# Editing a minibinder against holo-[acyl-carrier-protein] synthase

The binder covers a sheet of largely nonpolar strands on holo-[acyl-carrier-protein] synthase, bordered by charged residues and by the target's amino terminus.

Target sequence: MWIGIDVLTEDELSGLLGRPWFRAFVYDADELALAEGLGEGRTREFLTGRFAAKEAVLKVLGTGVGAGVTFRQVAVLRTAGGAPEVRLSGAAARRARECGIGAVDVSVTHKKGLVMAAAIGVPERCGGAAPAGAGCRHGRVSGARPRR

Starting binder, 92 residues: DEYDENVLELTEEEAEKMSLEELKKAFTQILKKAKEMTGKSSKFYVMGPVGKVDEDGNVSFVEDVDESLLRELIIFVAAFLLEKERKIEEAQ

Co-folded model of the target and the binder:
Amino acid sequence: MWIGIDVLTEDELSGLLGRPWFRAFVYDADELALAEGLGEGRTREFLTGRFAAKEAVLKVLGTGVGAGVTFRQVAVLRTAGGAPEVRLSGAAARRARECGIGAVDVSVTHKKGLVMAAAIGVPERCGGAAPAGAGCRHGRVSGARPRR
Amino acid sequence: DEYDENVLELTEEEAEKMSLEELKKAFTQILKKAKEMTGKSSKFYVMGPVGKVDEDGNVSFVEDVDESLLRELIIFVAAFLLEKERKIEEAQ
Repeated sequence: MWIGIDVLTEDELSGLLGRPWFRAFVYDADELALAEGLGEGRTREFLTGRFAAKEAVLKVLGTGVGAGVTFRQVAVLRTAGGAPEVRLSGAAARRARECGIGAVDVSVTHKKGLVMAAAIGVPERCGGAAPAGAGCRHGRVSGARPRR
Repeated sequence: DEYDENVLELTEEEAEKMSLEELKKAFTQILKKAKEMTGKSSKFYVMGPVGKVDEDGNVSFVEDVDESLLRELIIFVAAFLLEKERKIEEAQ
């Protein structure tokens, strides 16, 4: 199991979040849709939280932005119950498979002017030590290379 | 040692009373607990303003680590891991 942690101040992105190019660069359209209808202050708070979550998830993947990995490939959406839900795509999803990561959970909190995010990677049960017959997808090759 | 067993249950009130050295020790124990929850090796990466974590869960803190930040981070991470520990147990 892998862990990533990120901490920002609430104000750290304030200048950048006012710029349309920054929002387009960092956020998936579905993430921006979650902020629709919020006031300006609450939108900034929400997007800052999602940025911290993306950074925490990238730390779980053991990578940063670059070499095909982008912020938008780490979308932090919402379950029906309102909890954060990570969707990986493109190079970020490939990195997760290479690491043997089957899912990523994330939590975000806003407290005392800080935004804190924690993410944990849950391994595929078919890792090197995983028991046989546990729904393992080891050696799966459908449209992707089976990698470690 | 109760530190290893109870570290995730650290309350905000308890954390408010801790010195910087106690906070560093508690955070290290929390990350070692996270490693134990996997039962295998875990990968930790640099945690920005706090420091670096090795393969054994030991933390090399930055020289000027912010005490207030570390306190809030400890409370948050402990609660996060406690919730995930419960979910892992339910799945097994």

All structures and binding outcomes here are computed predictions, and none has been measured.

The binder's third helix lies across the sheet, placing Phe76 and Phe80 on target strands Val106 to Thr109 and Met116 to Ile120. On either side, binder Glu72 forms salt bridges with target Lys111 and Lys112, and binder Lys84 with target Asp105. Each design is made from the running best, initially this starting binder.

## F80P

The F80P edit sharply reduces predicted binding relative to the running best. Binder Phe80 covers target Val106, Ser107 and Ala118 to Ile120, whereas the proline design cannot be placed reliably. Proline removes the ring and lacks the amide hydrogen a helix needs, so both packing and helix probably suffer. Phe80 stays.

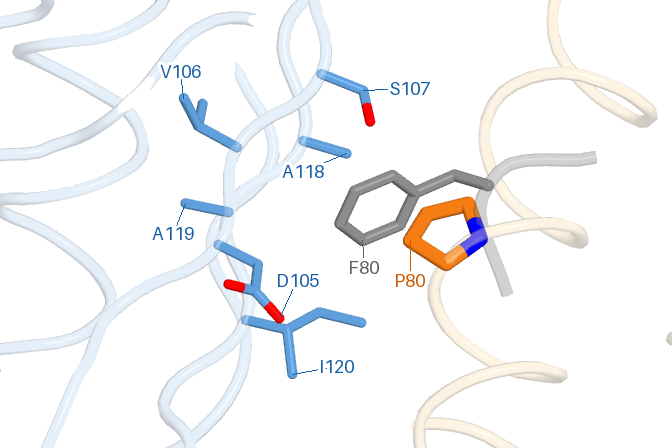
F80P beside target Val106, Ser107 and Ile120, with the old side chain gray, the new one orange and target residues blue. Dashes in these pictures mark polar contacts in a single prediction; some don't hold up in repeat predictions, and the text doesn't count them.

## K40L and K43E

Here K40L and K43E are examined together, and predicted binding is enhanced. In the loop after the binder's second helix, Lys40 has no stable partner, but Leu40 settles against target Trp2, Gly121 and Pro123 as the binder shifts. Binder residue 43 leaves target Trp2 for His138, hydrogen bonding to its backbone. Leucine plausibly suits its nonpolar surroundings, although neither edit is tested alone. Both are carried forward.

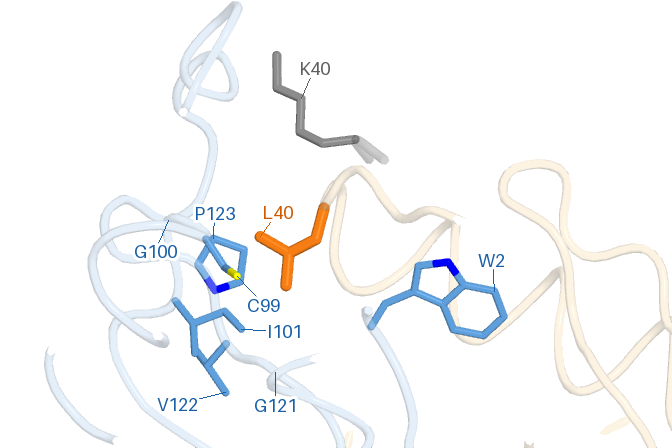
K40L near target Trp2, Gly121 and Pro123, with the old binder laid onto the new pose.

## V46E

For V46E, the computed result is a gain over the running best. Val46, in the binder's first strand, only grazes target Lys59, Ser142 and Gly143, and Glu46 makes no lasting contact. The binder moves, bringing its Met47 onto target Ile5, so the benefit may be indirect. The edit is kept.

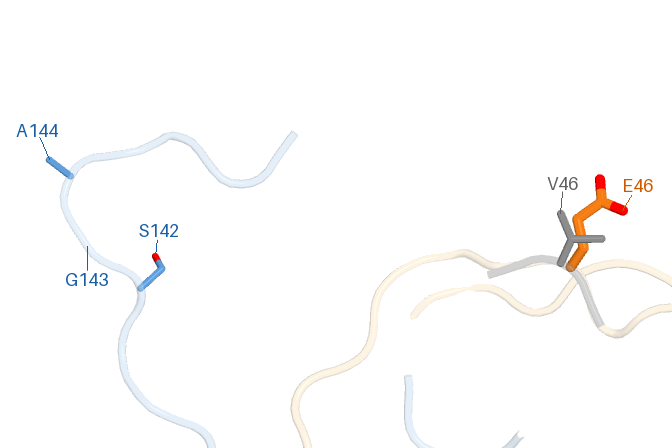
V46E with target Ser142, Gly143 and Ala144.

## F76Y and F80I

The design with F76Y and F80I is expected to bind far less avidly than the running best. Binder Tyr76 keeps most of the original packing and adds hydrogen bonds to target Ser107 and Ala118. Binder Ile80, however, reaches only target Ile120, where phenylalanine spans two strands, and binder Leu40 slips off target Trp2 and Gly121. Lost coverage may outweigh the new bonds, though the two effects cannot be separated. Neither edit is kept.

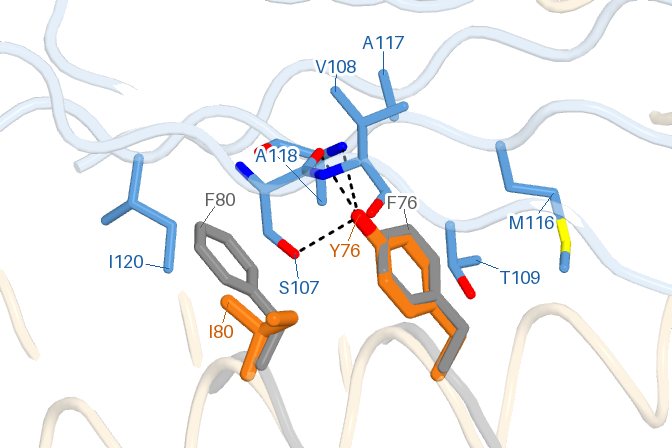
F76Y and F80I over target Ser107, Ala118 and Ile120.

## L31I and S41E

Together, L31I and S41E improve modelled binding. In the binder's second helix, Ile31 preserves leucine's packing against target Trp2 and Ile3 and adds a backbone hydrogen bond to Trp2. Binder loop residue 41 trades a light touch on target Met1 and Trp2 for a backbone-to-backbone hydrogen bond with target Cys136. Either edit could be responsible, and both are carried forward.

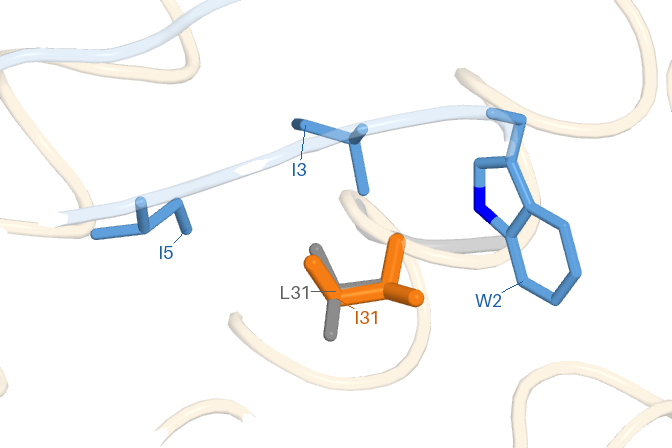
L31I beside target Trp2, Ile3 and Ile5, with the old binder laid onto the new pose.

## F44L

With F44L, predicted binding is greatly diminished. Binder loop residue Phe44 rests on target His138 and Arg140, while leucine finds no steady partner. Binder Ile31 and Tyr45 also lose target Ile3, suggesting that the ring helps position its neighbors. Phe44 is retained.

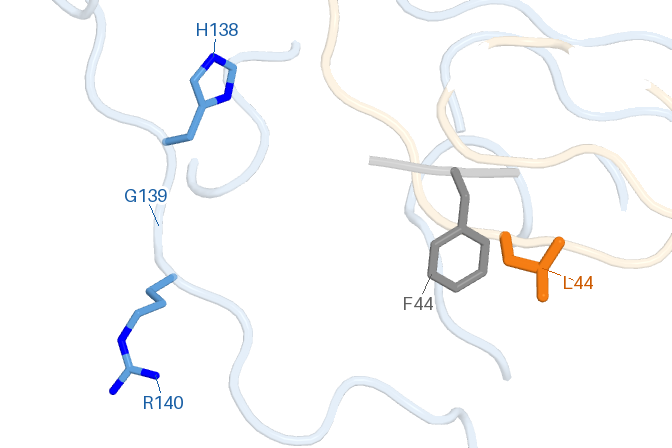
F44L with target His138, Gly139 and Arg140.

## Y45V

The predicted result for Y45V is a gain over the running best. Binder Tyr45 lies against target Met1 and Ile3, whereas valine merely brushes Met1. The pose changes, and binder Glu46 now meets target Met1. A smaller side chain may let the loop settle differently, but the contacts alone do not explain the gain. The edit is kept.

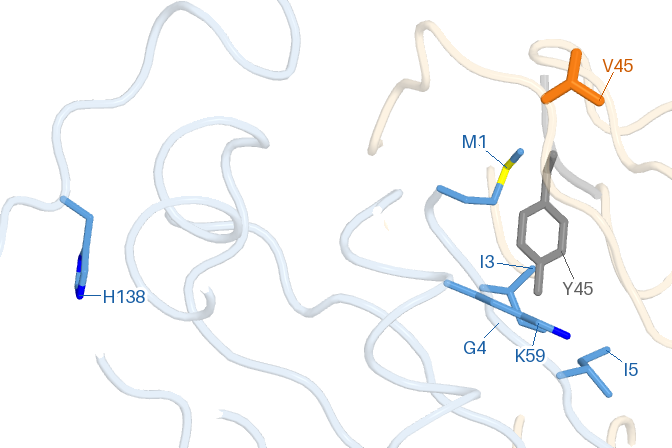
Y45V among target Met1, Ile3 and Lys59.

## K35L and L69I

The design with K35L and L69I is predicted to bind far less avidly than the running best. Binder Lys35, in the second helix, lies against target Trp2, a contact leucine does not keep. In the third helix, binder residue 69 moves from target Val7 to Leu114. The shifted binder gains a salt bridge from its Glu16 to target Lys112, but its Ile31 releases target Trp2 and Ile3, probably a costly exchange. Both edits are dropped.

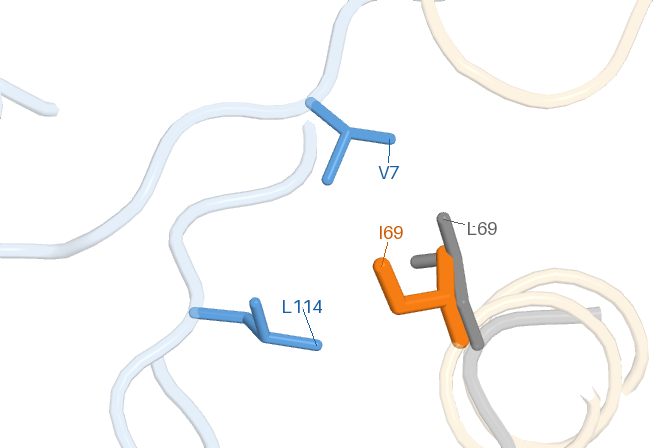
L69I with target Val7 and Leu114.

## K84R

The K84R edit reduces computed binding. At this third-helix position, arginine keeps lysine's packing and salt bridge with target Asp105, so the local contacts do not explain the loss. Elsewhere, binder Glu46 and Met47 let go of target Lys59, which may contribute. Lys84 stays.

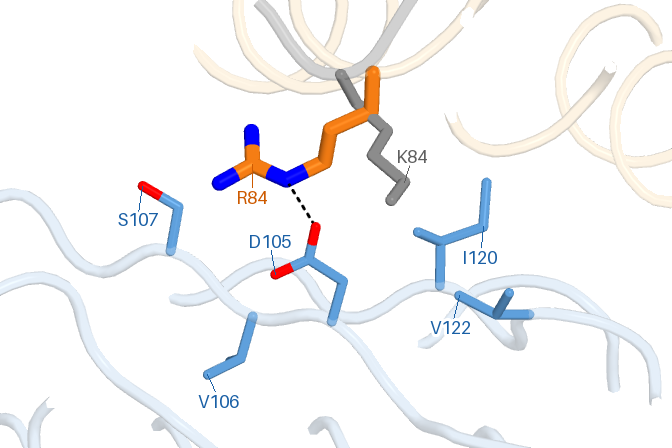
K84R near target Asp105 and Ile120.

## S42P

Here S42P is examined, and modelled binding is greatly diminished. Binder Ser42 contacts target Met1 and Trp2, while proline keeps only Trp2. Binder Glu46 loses target Met1 and Lys59, and binder Met47 loses its hydrogen bond to that lysine. Proline's restricted backbone may distort the loop and the strand that follows. Serine is retained.

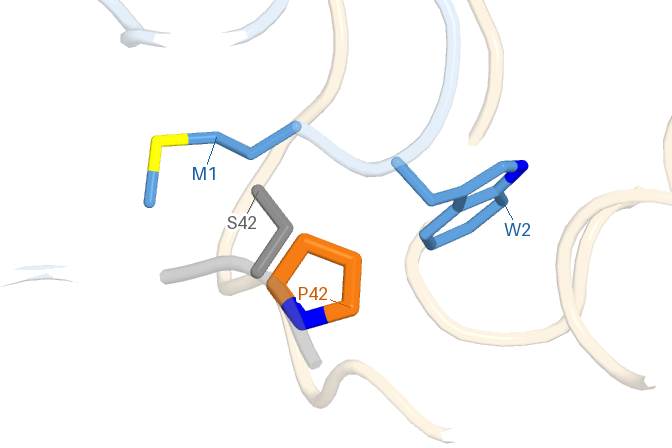
S42P beside target Met1 and Trp2.

## M47V

For M47V, the computed result is a loss relative to the running best. In the binder's first strand, Met47 makes a backbone hydrogen bond to target Lys59, while valine instead leans on target Ile5. Binder Ile31 loses its hydrogen bond to target Trp2, and binder Glu46 and Val53 leave target Met1. The new nonpolar contact apparently fails to compensate, and the edit is dropped.

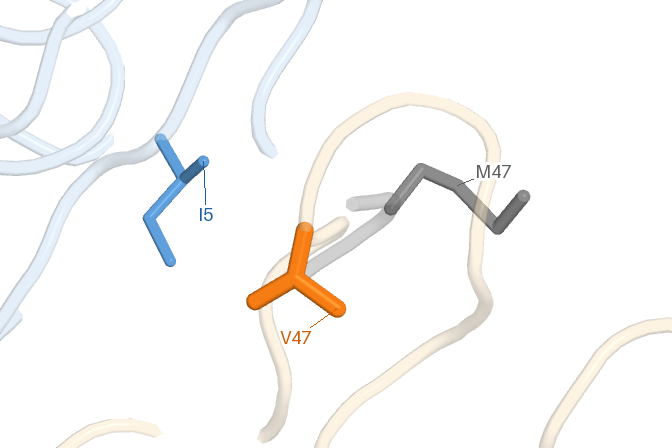
M47V beside target Ile5, with the old binder laid onto the new pose.

## K35L

The K35L design is expected to bind far less avidly than the running best. Binder residue 35 again loses target Trp2, and as the pose shifts, binder Ile31 gives up its hydrogen bond to Trp2 and its packing on target Ile3. This edit is therefore damaging even without L69I. Lysine's long chain and charged tip may suit the indole ring in a way leucine cannot. Lys35 stays.

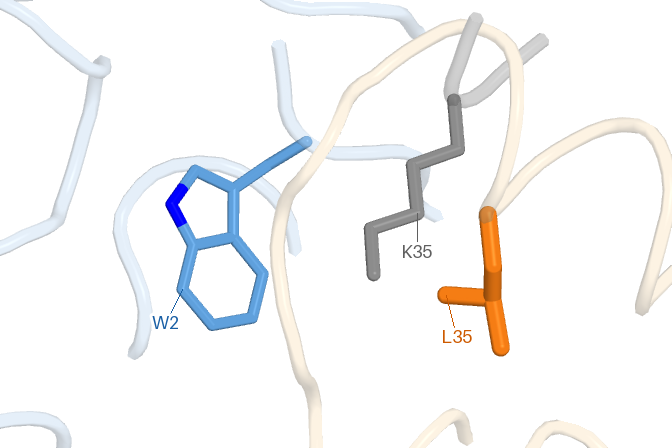
K35L beside target Trp2.

## E55K

The E55K edit does essentially nothing to predicted binding. Either side chain at this binder loop position only skims target Trp2, which probably explains why reversing the charge is tolerated. The running best is unchanged.

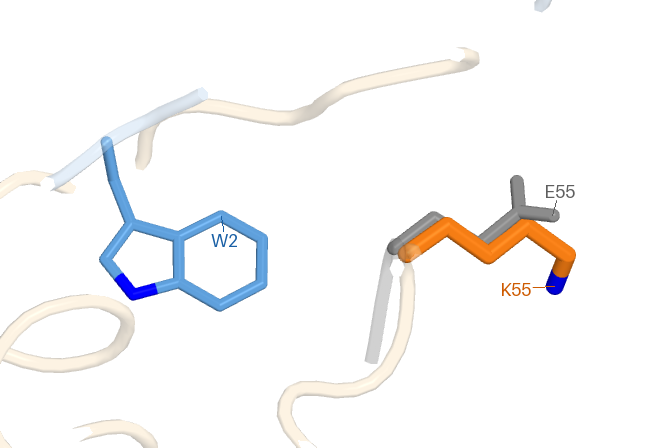
E55K near target Trp2.

## S42P and G48P

With S42P and G48P together, predicted binding is greatly diminished. Binder Pro42 again loses target Met1, while binder strand residue 48 grazes target Lys59 as either glycine or proline. The binder shifts, and its Glu46 leaves target Met1 and Lys59. Because S42P alone causes a large loss, the effect of G48P remains unknown. Neither is kept.

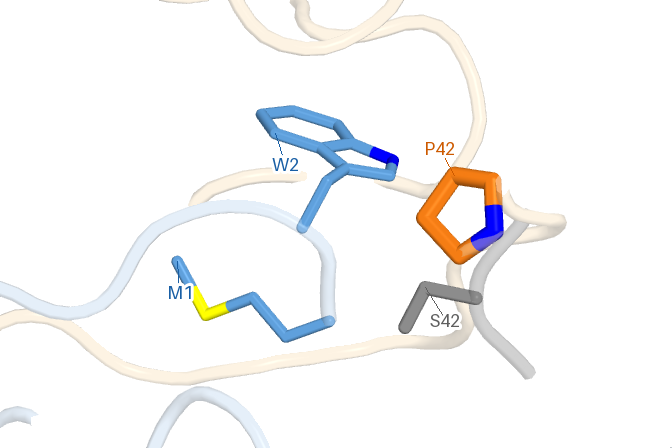
S42P with target Met1 and Trp2.

## E41T

The modelled result for E41T is parity with the running best. By this stage binder Glu41 has no stable contact, its bond to target Cys136 having gone, and threonine only brushes target Trp2. The side chain seems to matter little here, and Glu41 remains.

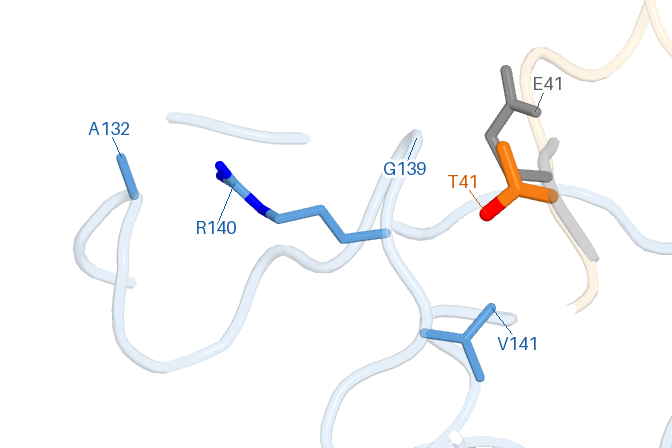
E41T with target Ala132 and Gly139 to Val141.

## I31V and F44Y

The design with I31V and F44Y is predicted to bind less avidly than the running best. Binder Val31 keeps its hydrogen bond and packing with target Trp2 but, being a carbon shorter, misses target Ile3. Binder residue 44, now against target Gly62, holds that contact with either ring. The lost packing is a plausible cause, though the added hydroxyl cannot be excluded. Both edits are dropped.

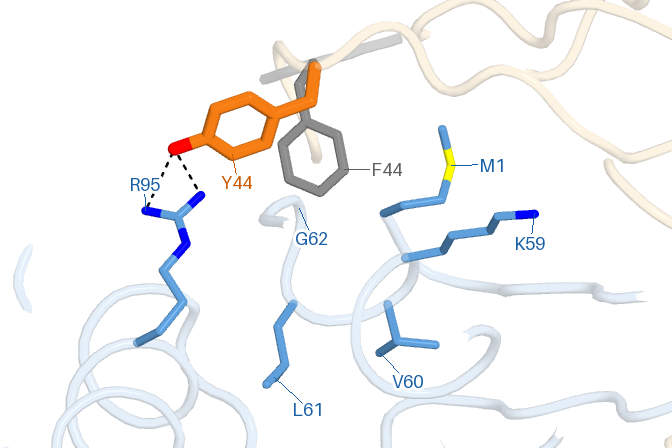
F44Y near target Lys59 to Gly62.

## M47W

The M47W edit leaves computed binding essentially unchanged. Binder residue 47 exchanges its backbone hydrogen bond to target Lys59 for packing on target Arg145, and binder Ala91 gains a backbone hydrogen bond to target Arg125. The gains and the loss may cancel. Met47 stays.

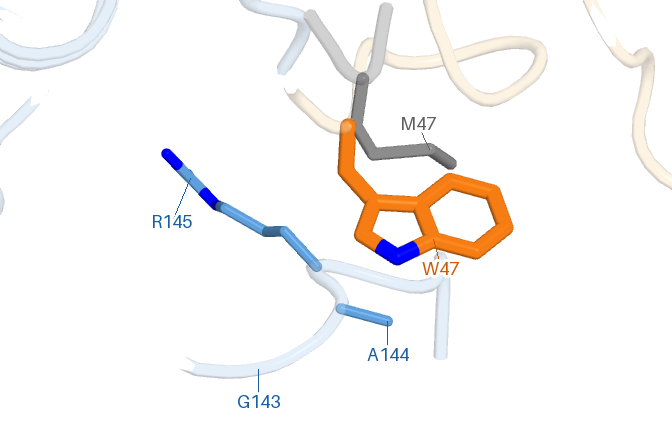
M47W beside target Gly143, Ala144 and Arg145.

## K35M and E46I

Here K35M and E46I are examined, and predicted binding is greatly diminished. Binder Met35 fails to hold target Trp2, and binder Ile31 also leaves that ring as the pose shifts. Binder residue 46 swaps packing on target Met1 and Lys59 for a backbone hydrogen bond to Lys59. The resemblance to K35L suggests that a long nonpolar chain cannot replace lysine, although E46I may contribute. Neither is kept.

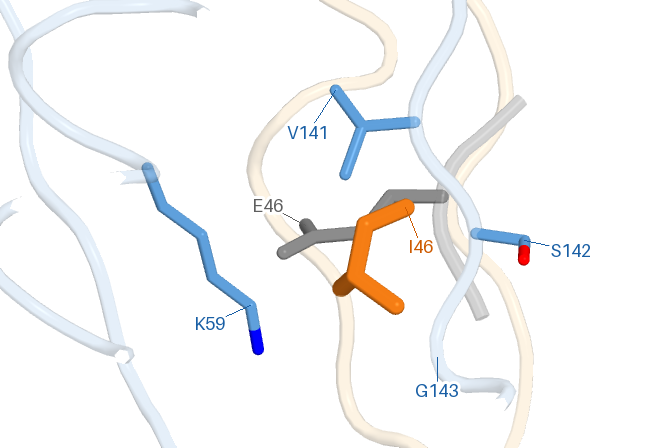
E46I near target Lys59 and Val141 to Gly143, with the old binder laid onto the new pose.

## P49A and F76W

For P49A with F76W, the computed result is a large loss relative to the running best. Binder loop residue Pro49 sits on target Ile5 and Val7, and alanine holds neither. Binder Trp76 keeps target Ser107 to Thr109 but loses Met116 to Ala118 in a shifted pose. The larger ring may fit poorly across the strands, but either edit could explain the loss. Both are dropped.

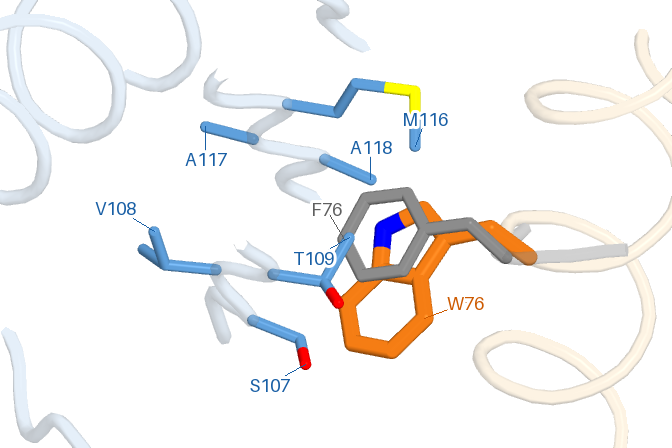
F76W over target Ser107 to Thr109 and Met116 to Ala118.

## The final design

The best design overall is the one made by Y45V, which also carries L31I, K40L, S41E, K43E and V46E. It is predicted to bind far better than the starting binder, and its interface is modelled with confidence.

Final binder: DEYDENVLELTEEEAEKMSLEELKKAFTQIIKKAKEMTGLESEFVEMGPVGKVDEDGNVSFVEDVDESLLRELIIFVAAFLLEKERKIEEAQ

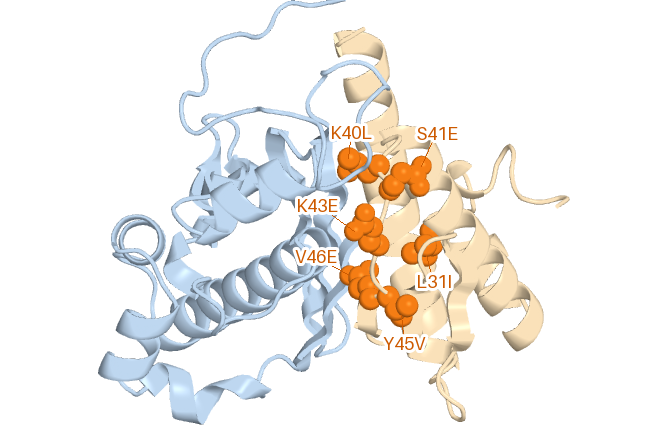
The whole final complex, with the target pale blue, the binder pale orange and side chains that differ from the start as orange spheres.

## What this target wants from a binder

The predictions favor a helix that lays flat nonpolar rings across the target's sheet. Binder Phe76 and Phe80 each span two strands, and every design altering either fares far worse, although position 76 is never edited alone. Salt bridges flank these rings, from binder Glu72 to target Lys111 and Lys112 and from binder Lys84 to target Asp105, where lysine is preferred to arginine.

They also favor a close fit around target Met1, Trp2 and Ile3. The best model supplies aliphatic side chains with Ile31 and Leu40, a lysine against the indole at 35, and a small serine at 42. Nearby on the binder, phenylalanine is preferred to leucine at 44, valine to tyrosine at 45 and glutamate to valine at 46, while position 47 accepts methionine or tryptophan better than valine. Peripheral binder positions 41 and 55 tolerate changes in charge.

The predictions argue against proline at binder positions 42 and 80 and against a nonpolar replacement for Lys35. New hydrogen bonds or salt bridges do not rescue predicted binding in the designs that also give up packing on the sheet or on target Trp2.